Scientist: The target is a cytochrome c domain-containing protein from Bacteroidota.

Target sequence: MKKTLVGLALLALAGGPALAQKKPAPKAKIPAKKTATAGVPAASLLQGKSIYTQYCLTCHQADGGGVDGLNPPLTKTDYVLGDKTRLVRVLLNGLQGVDINGEPYNNVMPSQDYLNDQQMADVLTFVRNSFGNKASAVKAAEVKAVRVANKK

Starting minibinder: KRKKKKKLMRRAKRQIEMTREALRVVRAEARAGNGGGEEAHQRRHHERNLEQLLSNYKYLYKKLERELA

Computed backbone of the complex, before any changes:
């Protein structure tokens, strides 16, 4: 049922299947358009953006700026750019009662532990490389290690 | 102090509206029957998180409203 690309883009078929189906161009595979940072997979950025839009955007907003006094920003914060283990723990356990960039925030970030290891890796890689951030990717194995240690 | 509380109250109201919209979307996806067992579980958990957030924003809004009264 999940037609991957079902491209569902194809849904707009009023005029017929427009594009790719027409005459599949040779598939010269190209790296993803968005410039991948060295060591940051383009696929992770794409999947991470989808996960961010679905699970994170309501609170952290499309620009990653959060909401003053309620939800902290993701732009150039110590939590986002710093220790990956701590950042993964924020997703696993949630976060409350801490200041971000010296400012308090009233909302509680709920646990997101229902995301699997790869989903967490992808969304954190996206966040660490969006909104003006630039940092190394997060790998699913790193998330798995933290999740295993967190269950003690 | 009074100005900051009014700003925070307006921000909370906007977040209430956005959270309600996100809930509508998640619930509509559930009715469409999208996804298998893992995805359905993730969607239900996300829905519960949104409901809790909505409750928290409403509580904060009412608390600030009482303080400004």
């Amino acid at each position: 049922m999940k037609k991957t690309l079902v491209g569902l883009a194809l849904l707009a078929l009023a005029g017929g299947p427009a594009l790719a189906q027409k005459k599949p161009a040779p598939k010269a595979k190209i790296p993803a358009k968005k410039t991948a940072t060295a060591g940051v997979p383009a696929a992770s950025l794409l999947q991470g953006k989808s996960i961010y839009t679905q699970y994170c955007l309501t609170c952290h907003q499309a620009d990653g700026g959060g909401v003053d006094g309620l939800n902290p920003p993701l732009t150039k914060t110590d939590y986002v750019l710093g220790d990956k283990t701590r950042l993964v723990r924020v997703l696993l356990n949630g976060l409350q009662g801490v200041d971000i960039n010296g400012e308090p925030y009233n909302n509680v970030m709920p646990s997101q532990d229902y995301l699997n290891d790869q989903q967490m890796a992808d969304v954190l890689t996206f966040v660490r490389n969006s909104f003006g951030n630039k940092a190394s990717a997060v790998k699913a194995a790193e998330v798995k290690a933290v999740r295993v240690a967190n269950k003690k | 102090k009074r100005k900051k509380k009014k700003k925070l109250m307006r921000r909370a109201k906007r977040q209430i509206e956005m959270t309600r919209e996100a809930l509508r979307v998640v619930r509509a996806e559930a009715r469409a029957g999208n996804g298998g067992g893992e995805e359905a579980h993730q969607r239900r958990h996300h829905e519960r998180n949104l409901e809790q957030l909505l409750s928290n924003y409403k509580y904060l809004y009412k608390k600030l409203e009482r303080e400004l009264a």

Colleague: All structures here are computed, so every binding effect is a prediction, not a measurement.

Scientist: The binder's Leu53 rests against the target's Pro110. Does L53N reduce predicted affinity?

Colleague: No, predicted affinity increases, and this becomes the working design. Asn53 only grazes target Cys59, Asn107, Val108 and Pro110, while binder Leu60 gains contact with target Asn106. A smaller, polar residue may let the helix settle better against these loops.

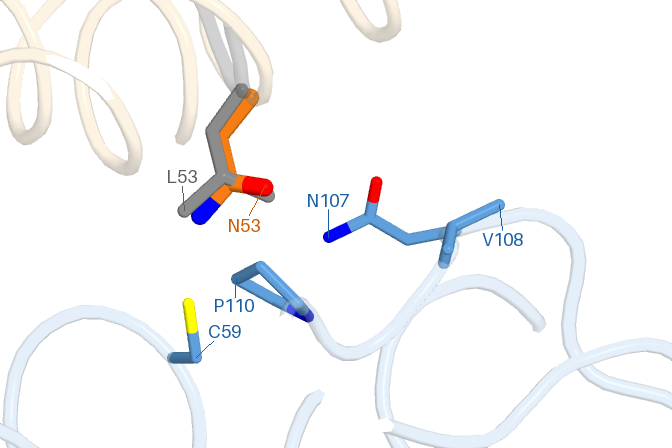
L53N near target Cys59, Asn107, Val108 and Pro110, with the old side chain gray, the new one orange and target residues blue. Each close-up shows one of several predicted models, with close polar atoms joined by dashes; the description keeps to bonds found in a majority of the models.

Scientist: Binder Arg11 lies against target Val67 and Asp68, while binder Thr19 and Ala22 skim target Thr58. Does R11V/T19S/A22Q leave binding unchanged?

Colleague: No, predicted binding drops sharply, and the mutations are discarded. No reliable bound structure emerges, so contacts cannot show which is responsible.

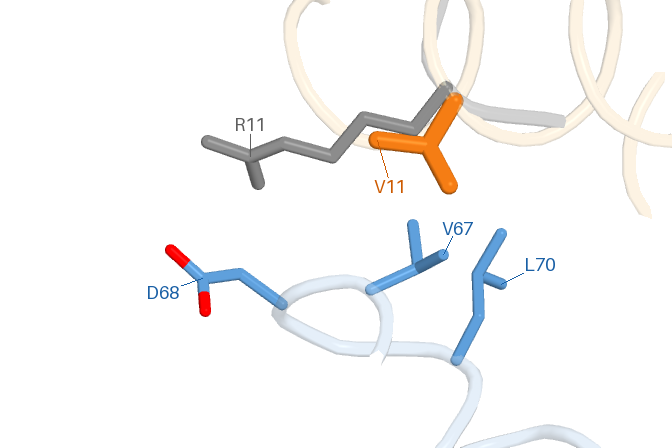
R11V laid onto the earlier design's pose, beside target Val67, Asp68 and Leu70.

Scientist: Binder Gln15, Gln42, His46 and Asn49 hydrogen-bond to the target backbone at Thr58, Tyr114, Gln54 and Ser111, respectively. Would one expect Q15N/Q42A/H46I/N49H to bind less well than the working design?

Colleague: Yes, it is predicted to bind far less well, with no convincing placement on the target. Alanine and isoleucine side chains cannot hydrogen-bond, and the other mutations alter reach, so lost backbone bonds are a plausible cause.

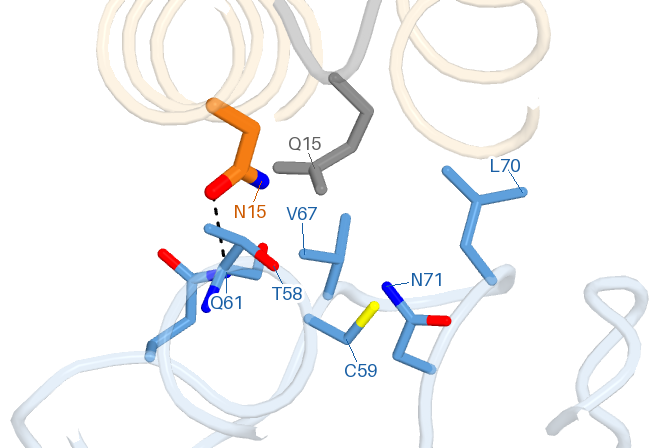
Q15N with target Thr58, Val67 and Leu70.

Scientist: Binder Ala12 brushes target Leu70, and binder His46 and Asn49 also lean on target Tyr55 and Pro110, respectively. Does A12Y/H46V/N49M do anything to binding at all?

Colleague: Yes, it greatly weakens predicted binding and leaves the complex uncertain. Losing two polar side chains could explain that, as could crowding by the new tyrosine.

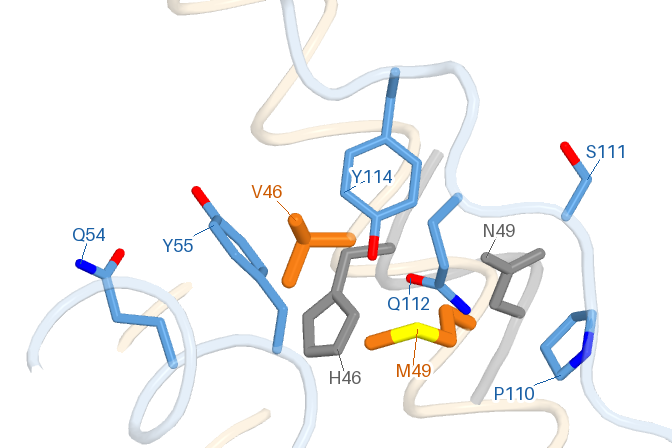
N49M and H46V among target Gln54, Tyr55, Pro110 and Ser111.

Scientist: Next is R11Y/Q15S/N49L/L60Q. Binder Arg11 and Gln15 share target Val67, while binder Asn49 bonds to target Ser111 and binder Leu60 meets target Asn106. Does this reduce modelled affinity?

Colleague: Yes, computed affinity falls steeply, so the working design still carries only L53N. There is no dependable pose to interpret, though replacing binder Asn49 is a recurring suspect.

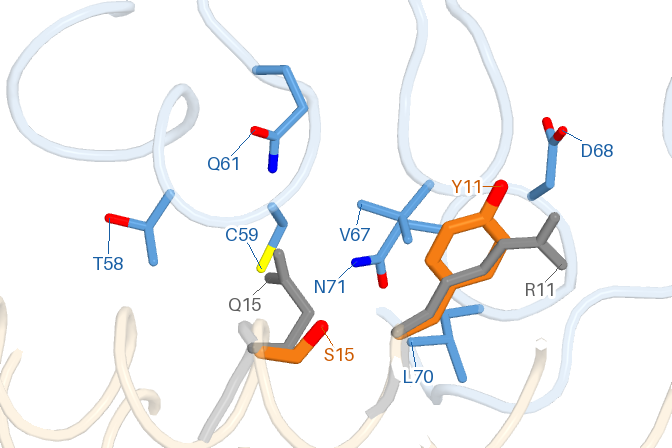
Q15S and R11Y laid onto the earlier design's pose, near target Thr58, Val67 and Asp68.

Scientist: Binder Arg11 touches target Asp68, and binder Gln15 and Gln42 bond to the backbone of target Thr58 and Tyr114. Does R11N/Q15M/Q42N leave binding unchanged?

Colleague: No, modelled binding goes up, and all three mutations are kept. Binder Asn11 bonds to the backbone of target Asp68. Binder Met15 gives up the hydrogen bond but nestles against target Thr58, Val67 and Leu70. Binder Asn42 also loses its backbone bond, but sits against target Tyr55 and Tyr114 and still bonds to Gln119. Shorter amides may fit these sites better, though no mutation can be credited alone.

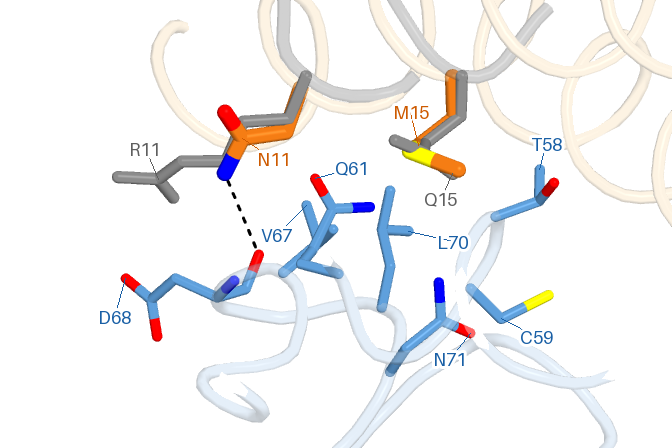
Q15M and R11N beside target Thr58, Val67, Asp68 and Leu70.

Scientist: Binder Glu38 hydrogen-bonds to target Asn116, whereas binder Ile16 and Glu29 make no lasting contact. Is I16V/E29Q/E38Q predicted to bind less well than the working design?

Colleague: No, comparable binding is expected, and the working design stays. Binder Gln38 only skims target Tyr114, Asn116 and Gln119, while binder His41 gains contact with that tyrosine. The lost bond may be dispensable, or offset by the new packing.

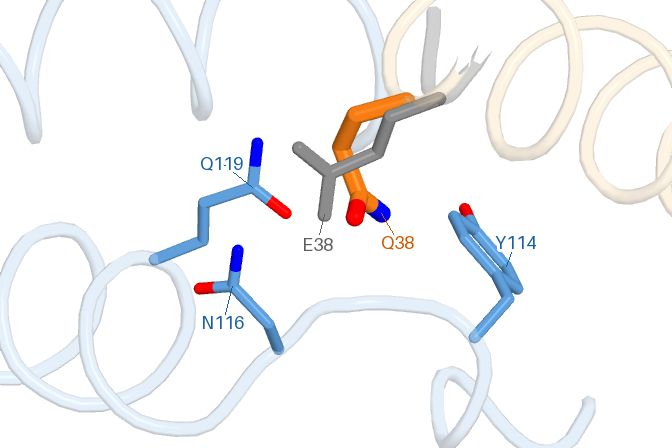
E38Q near target Tyr114, Asn116 and Gln119.

Scientist: Binder Glu38 and His46 bond to target Asn116 and Gln54. Binder Met18 grazes target Thr58 and Gln61, and binder Glu39 grazes target Gln54 and Tyr55. Does M18A/E38Q/E39Q/H46A affect binding at all?

Colleague: Yes, it weakens predicted binding. Binder Ala46 still touches target Tyr55 but loses the backbone bond to Gln54, and a new bond to that residue from binder Gln39 apparently cannot compensate. Binder Ala18 and Gln38 make only light contact. I suspect H46A, though this step does not isolate it.

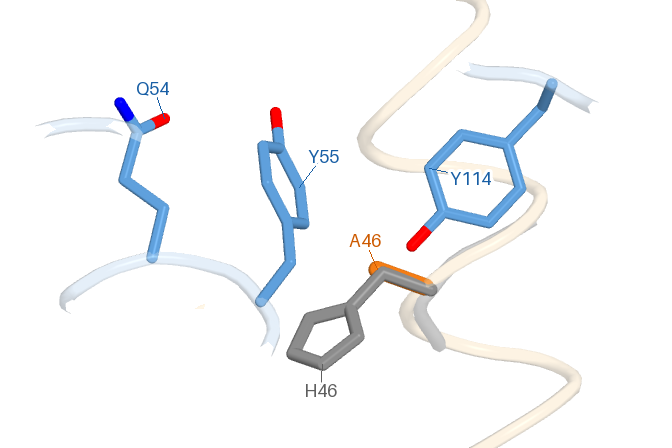
H46A with target Gln54, Tyr55 and Tyr114.

Scientist: Binder Lys7 now forms a salt bridge with target Asp68, whose backbone binder Asn11 holds. Binder Asn42 meets target Tyr55 and Tyr114, and binder Tyr57 bonds to target Asn71 and Asn107. Does K7N/N11Y/N42Y/Y57S lower computed affinity?

Colleague: Yes, predicted affinity is far lower, with no trustworthy docked arrangement. Two bulky tyrosines may crowd sites that suit asparagine, while the other mutations remove a charge and an aromatic ring.

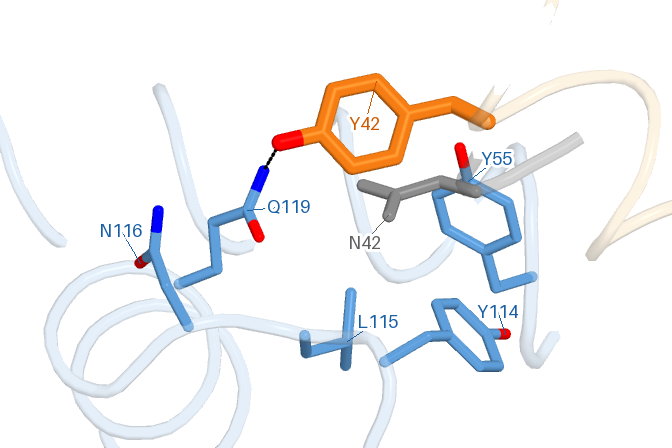
N42Y among target Tyr55, Tyr114 and Gln119.

Scientist: Binder Met18 skims target Thr58, binder Asn42 and His45 contact target Tyr114, and binder Asn49 bonds to target Ser111. Is binding unchanged by M18N/N42V/H45I/N49L?

Colleague: No, computed binding goes down a long way. Binder Asn18 has no stable contact. The hydrophobic replacements preserve packing, but the bonds to target Gln119 and Ser111 vanish. Elsewhere, binder Glu38 and His46 lose their bonds, and binder Met15 leaves target Thr58. Packing alone seems insufficient on this patch.

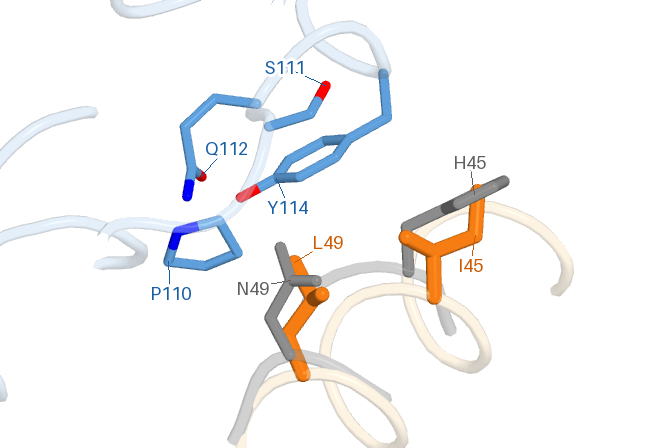
N49L and H45I beside target Pro110, Ser111 and Tyr114.

Scientist: Binder Leu60 touches target Asn106, binder Glu38 bonds to target Asn116, and binder Lys6 and Asn34 have no regular partner. Is K6E/N34V/E38Q/L60I expected to bind less well than the working design?

Colleague: No, it is predicted to bind better, and all four mutations carry forward. Binder Ile60 reaches target Leu70 as well as Asn106. Binder Gln38 loses the bond, and binder Glu6 and Val34 stay out of steady contact. The added hydrophobic packing may explain the gain, but the other mutations could contribute.

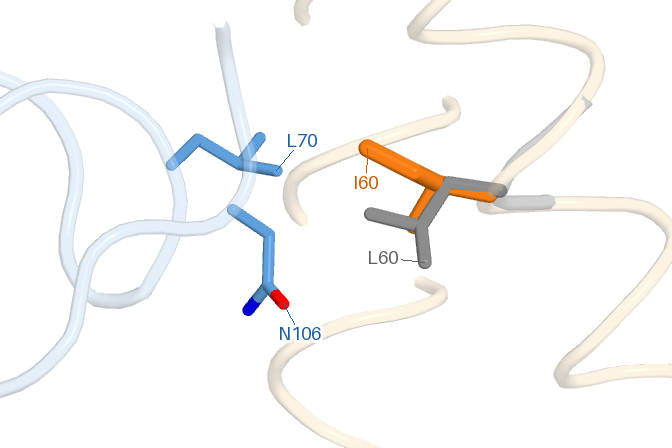
L60I with target Leu70 and Asn106.

Scientist: Binder Lys7 pairs with target Asp68. Binder Met18 brushes target Thr58 and Gln61, and binder Gln38 and His41 brush target Tyr114. Does K7H/M18L/Q38M/H41T do anything to binding?

Colleague: Not really, it is predicted to be neutral and is not adopted. Binder His7 hydrogen-bonds to target Asp68, perhaps standing in for the salt bridge. The other new residues touch little or nothing, and binder Asn42 loses its bond to target Gln119 without evident cost.

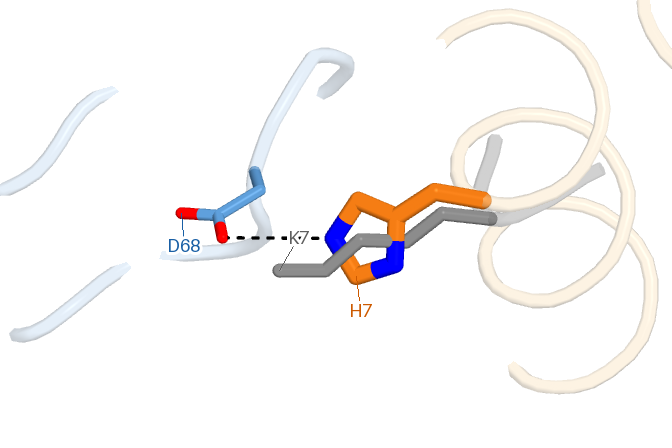
K7H beside target Asp68.

Scientist: Binder Met15 lies against target Thr58, Val67 and Leu70. Does the reversion M15Q reduce modelled affinity?

Colleague: No, predicted affinity holds about steady, and methionine stays. Binder Gln15 bonds to target Gln61 and the Thr58 backbone while still covering Val67 and Leu70. Either long side chain seems to serve, suggesting that the earlier gain owed more to R11N or Q42N.

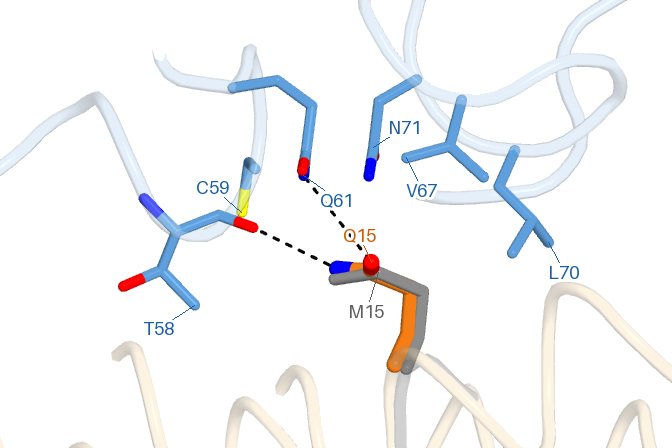
M15Q among target Thr58, Gln61, Val67 and Leu70.

Scientist: Binder Val26 makes no sustained contact with the target. Does V26Y leave binding unchanged?

Colleague: No, modelled binding goes down, so valine remains. Tyr26 makes no sustained contact either, so the contacts do not explain the loss.

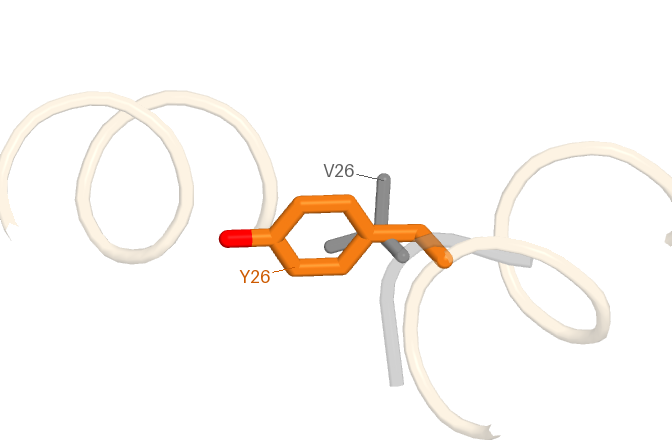
V26Y, with no target residue close enough to be drawn.

Scientist: Binder Met18 lightly touches target Thr58 and Gln61, while binder Met9 and Glu65 lack steady partners. Would one expect M9K/M18A/E65K to bind less well?

Colleague: No, similar binding is expected, and the working design stands. Binder Ala18 grazes target Thr58, and neither lysine engages the target. That makes M18A a less likely cause of the earlier loss alongside H46A.

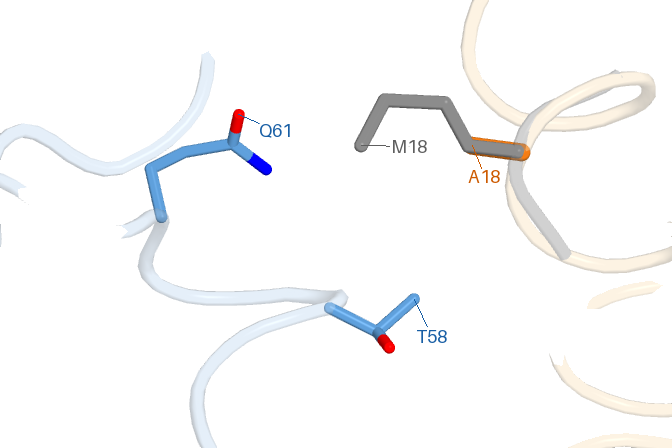
M18A near target Thr58 and Gln61.

Scientist: Binder Met15 and Tyr57 both contact target Leu70, with the tyrosine also bonding to target Asn71 and Asn107. Binder Ala22 and Glu39 skim target Thr58 and Tyr55, respectively. Does M15G/A22H/E39K/Y57I have any effect?

Colleague: Yes, it severely weakens predicted binding. Binder Gly15 and Lys39 hold no contact, and binder Ile57 scarcely reaches target Asn107, although binder His22 bonds to target Thr58. Removing two large interface side chains probably dominates, and glycine may also loosen the helix.

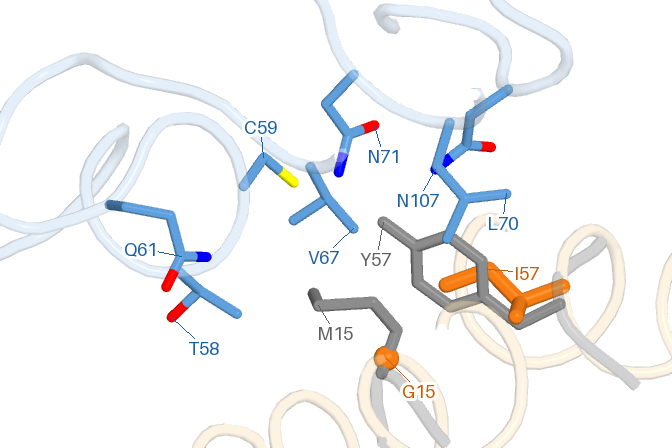
Y57I and M15G with target Thr58, Val67, Leu70, Asn71 and Asn107.

Scientist: Binder Gln38, Glu39 and Asn53 make only glancing contacts, including target Gln119, Tyr55 and Pro110, respectively. Does Q38F/E39N/N53V reduce predicted affinity?

Colleague: Yes, computed affinity decreases. Binder Phe38 grazes target Gln119, binder Asn39 has no steady partner, and binder Val53 presses on target Pro110, as leucine did. Both results fit a preference for a polar, lightly touching residue there, though the accompanying mutations could matter here.

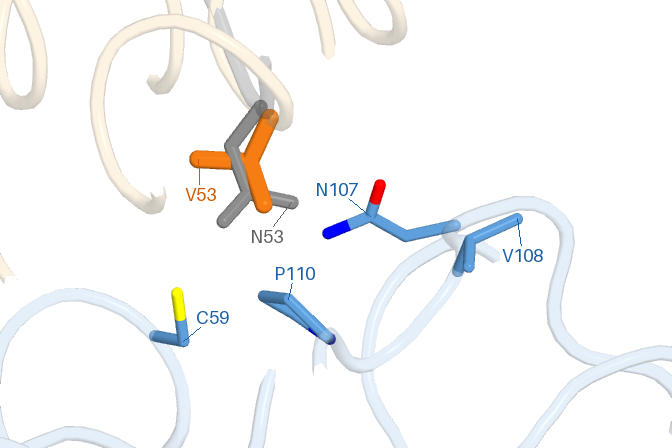
N53V near target Cys59, Asn107, Val108 and Pro110.

Scientist: Which design comes out best overall?

Colleague: The one carrying K6E/R11N/Q15M/N34V/E38Q/Q42N/L53N/L60I. It is predicted to bind far better than the start, with a confidently modelled interface.

Final sequence: KRKKKEKLMRNAKRMIEMTREALRVVRAEARAGVGGGQEAHNRRHHERNLEQNLSNYKYIYKKLERELA

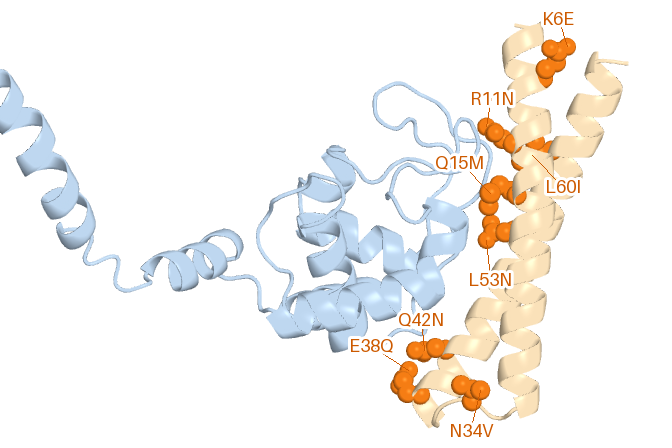
The final complex, with the target pale blue, the binder pale orange and side chains that differ from the start as orange spheres.

Scientist: So what does this target want from a binder?

Colleague: On the binder's first helix, the predictions favor Lys7 or histidine facing target Asp68, with binder Asn11 bonding to that residue's backbone. Binder Leu8 covers target Gly69 and Leu70, and position 15 suits methionine or glutamine, long enough to lie across target Val67 and Leu70.

On the second helix, they favor side chains that both pack and hydrogen-bond: Asn42 at target Tyr55, Tyr114 and Gln119; His46 at target Gln54 and Tyr55; Asn49 at target Pro110 and Ser111; and Tyr57 at target Leu70, Asn71 and Asn107. Binder His45, Asn56 and Ile60 add contacts with target Tyr114, Asn107 and Leu70, respectively. Asparagine over leucine at binder position 53 is the only gain traced to a single mutation.

The predictions disfavor tyrosine at binder position 26. They also argue against hydrophobic replacements at 42, 46 and 49 and against shrinking 15 or 57, although those warnings rest on combined mutations.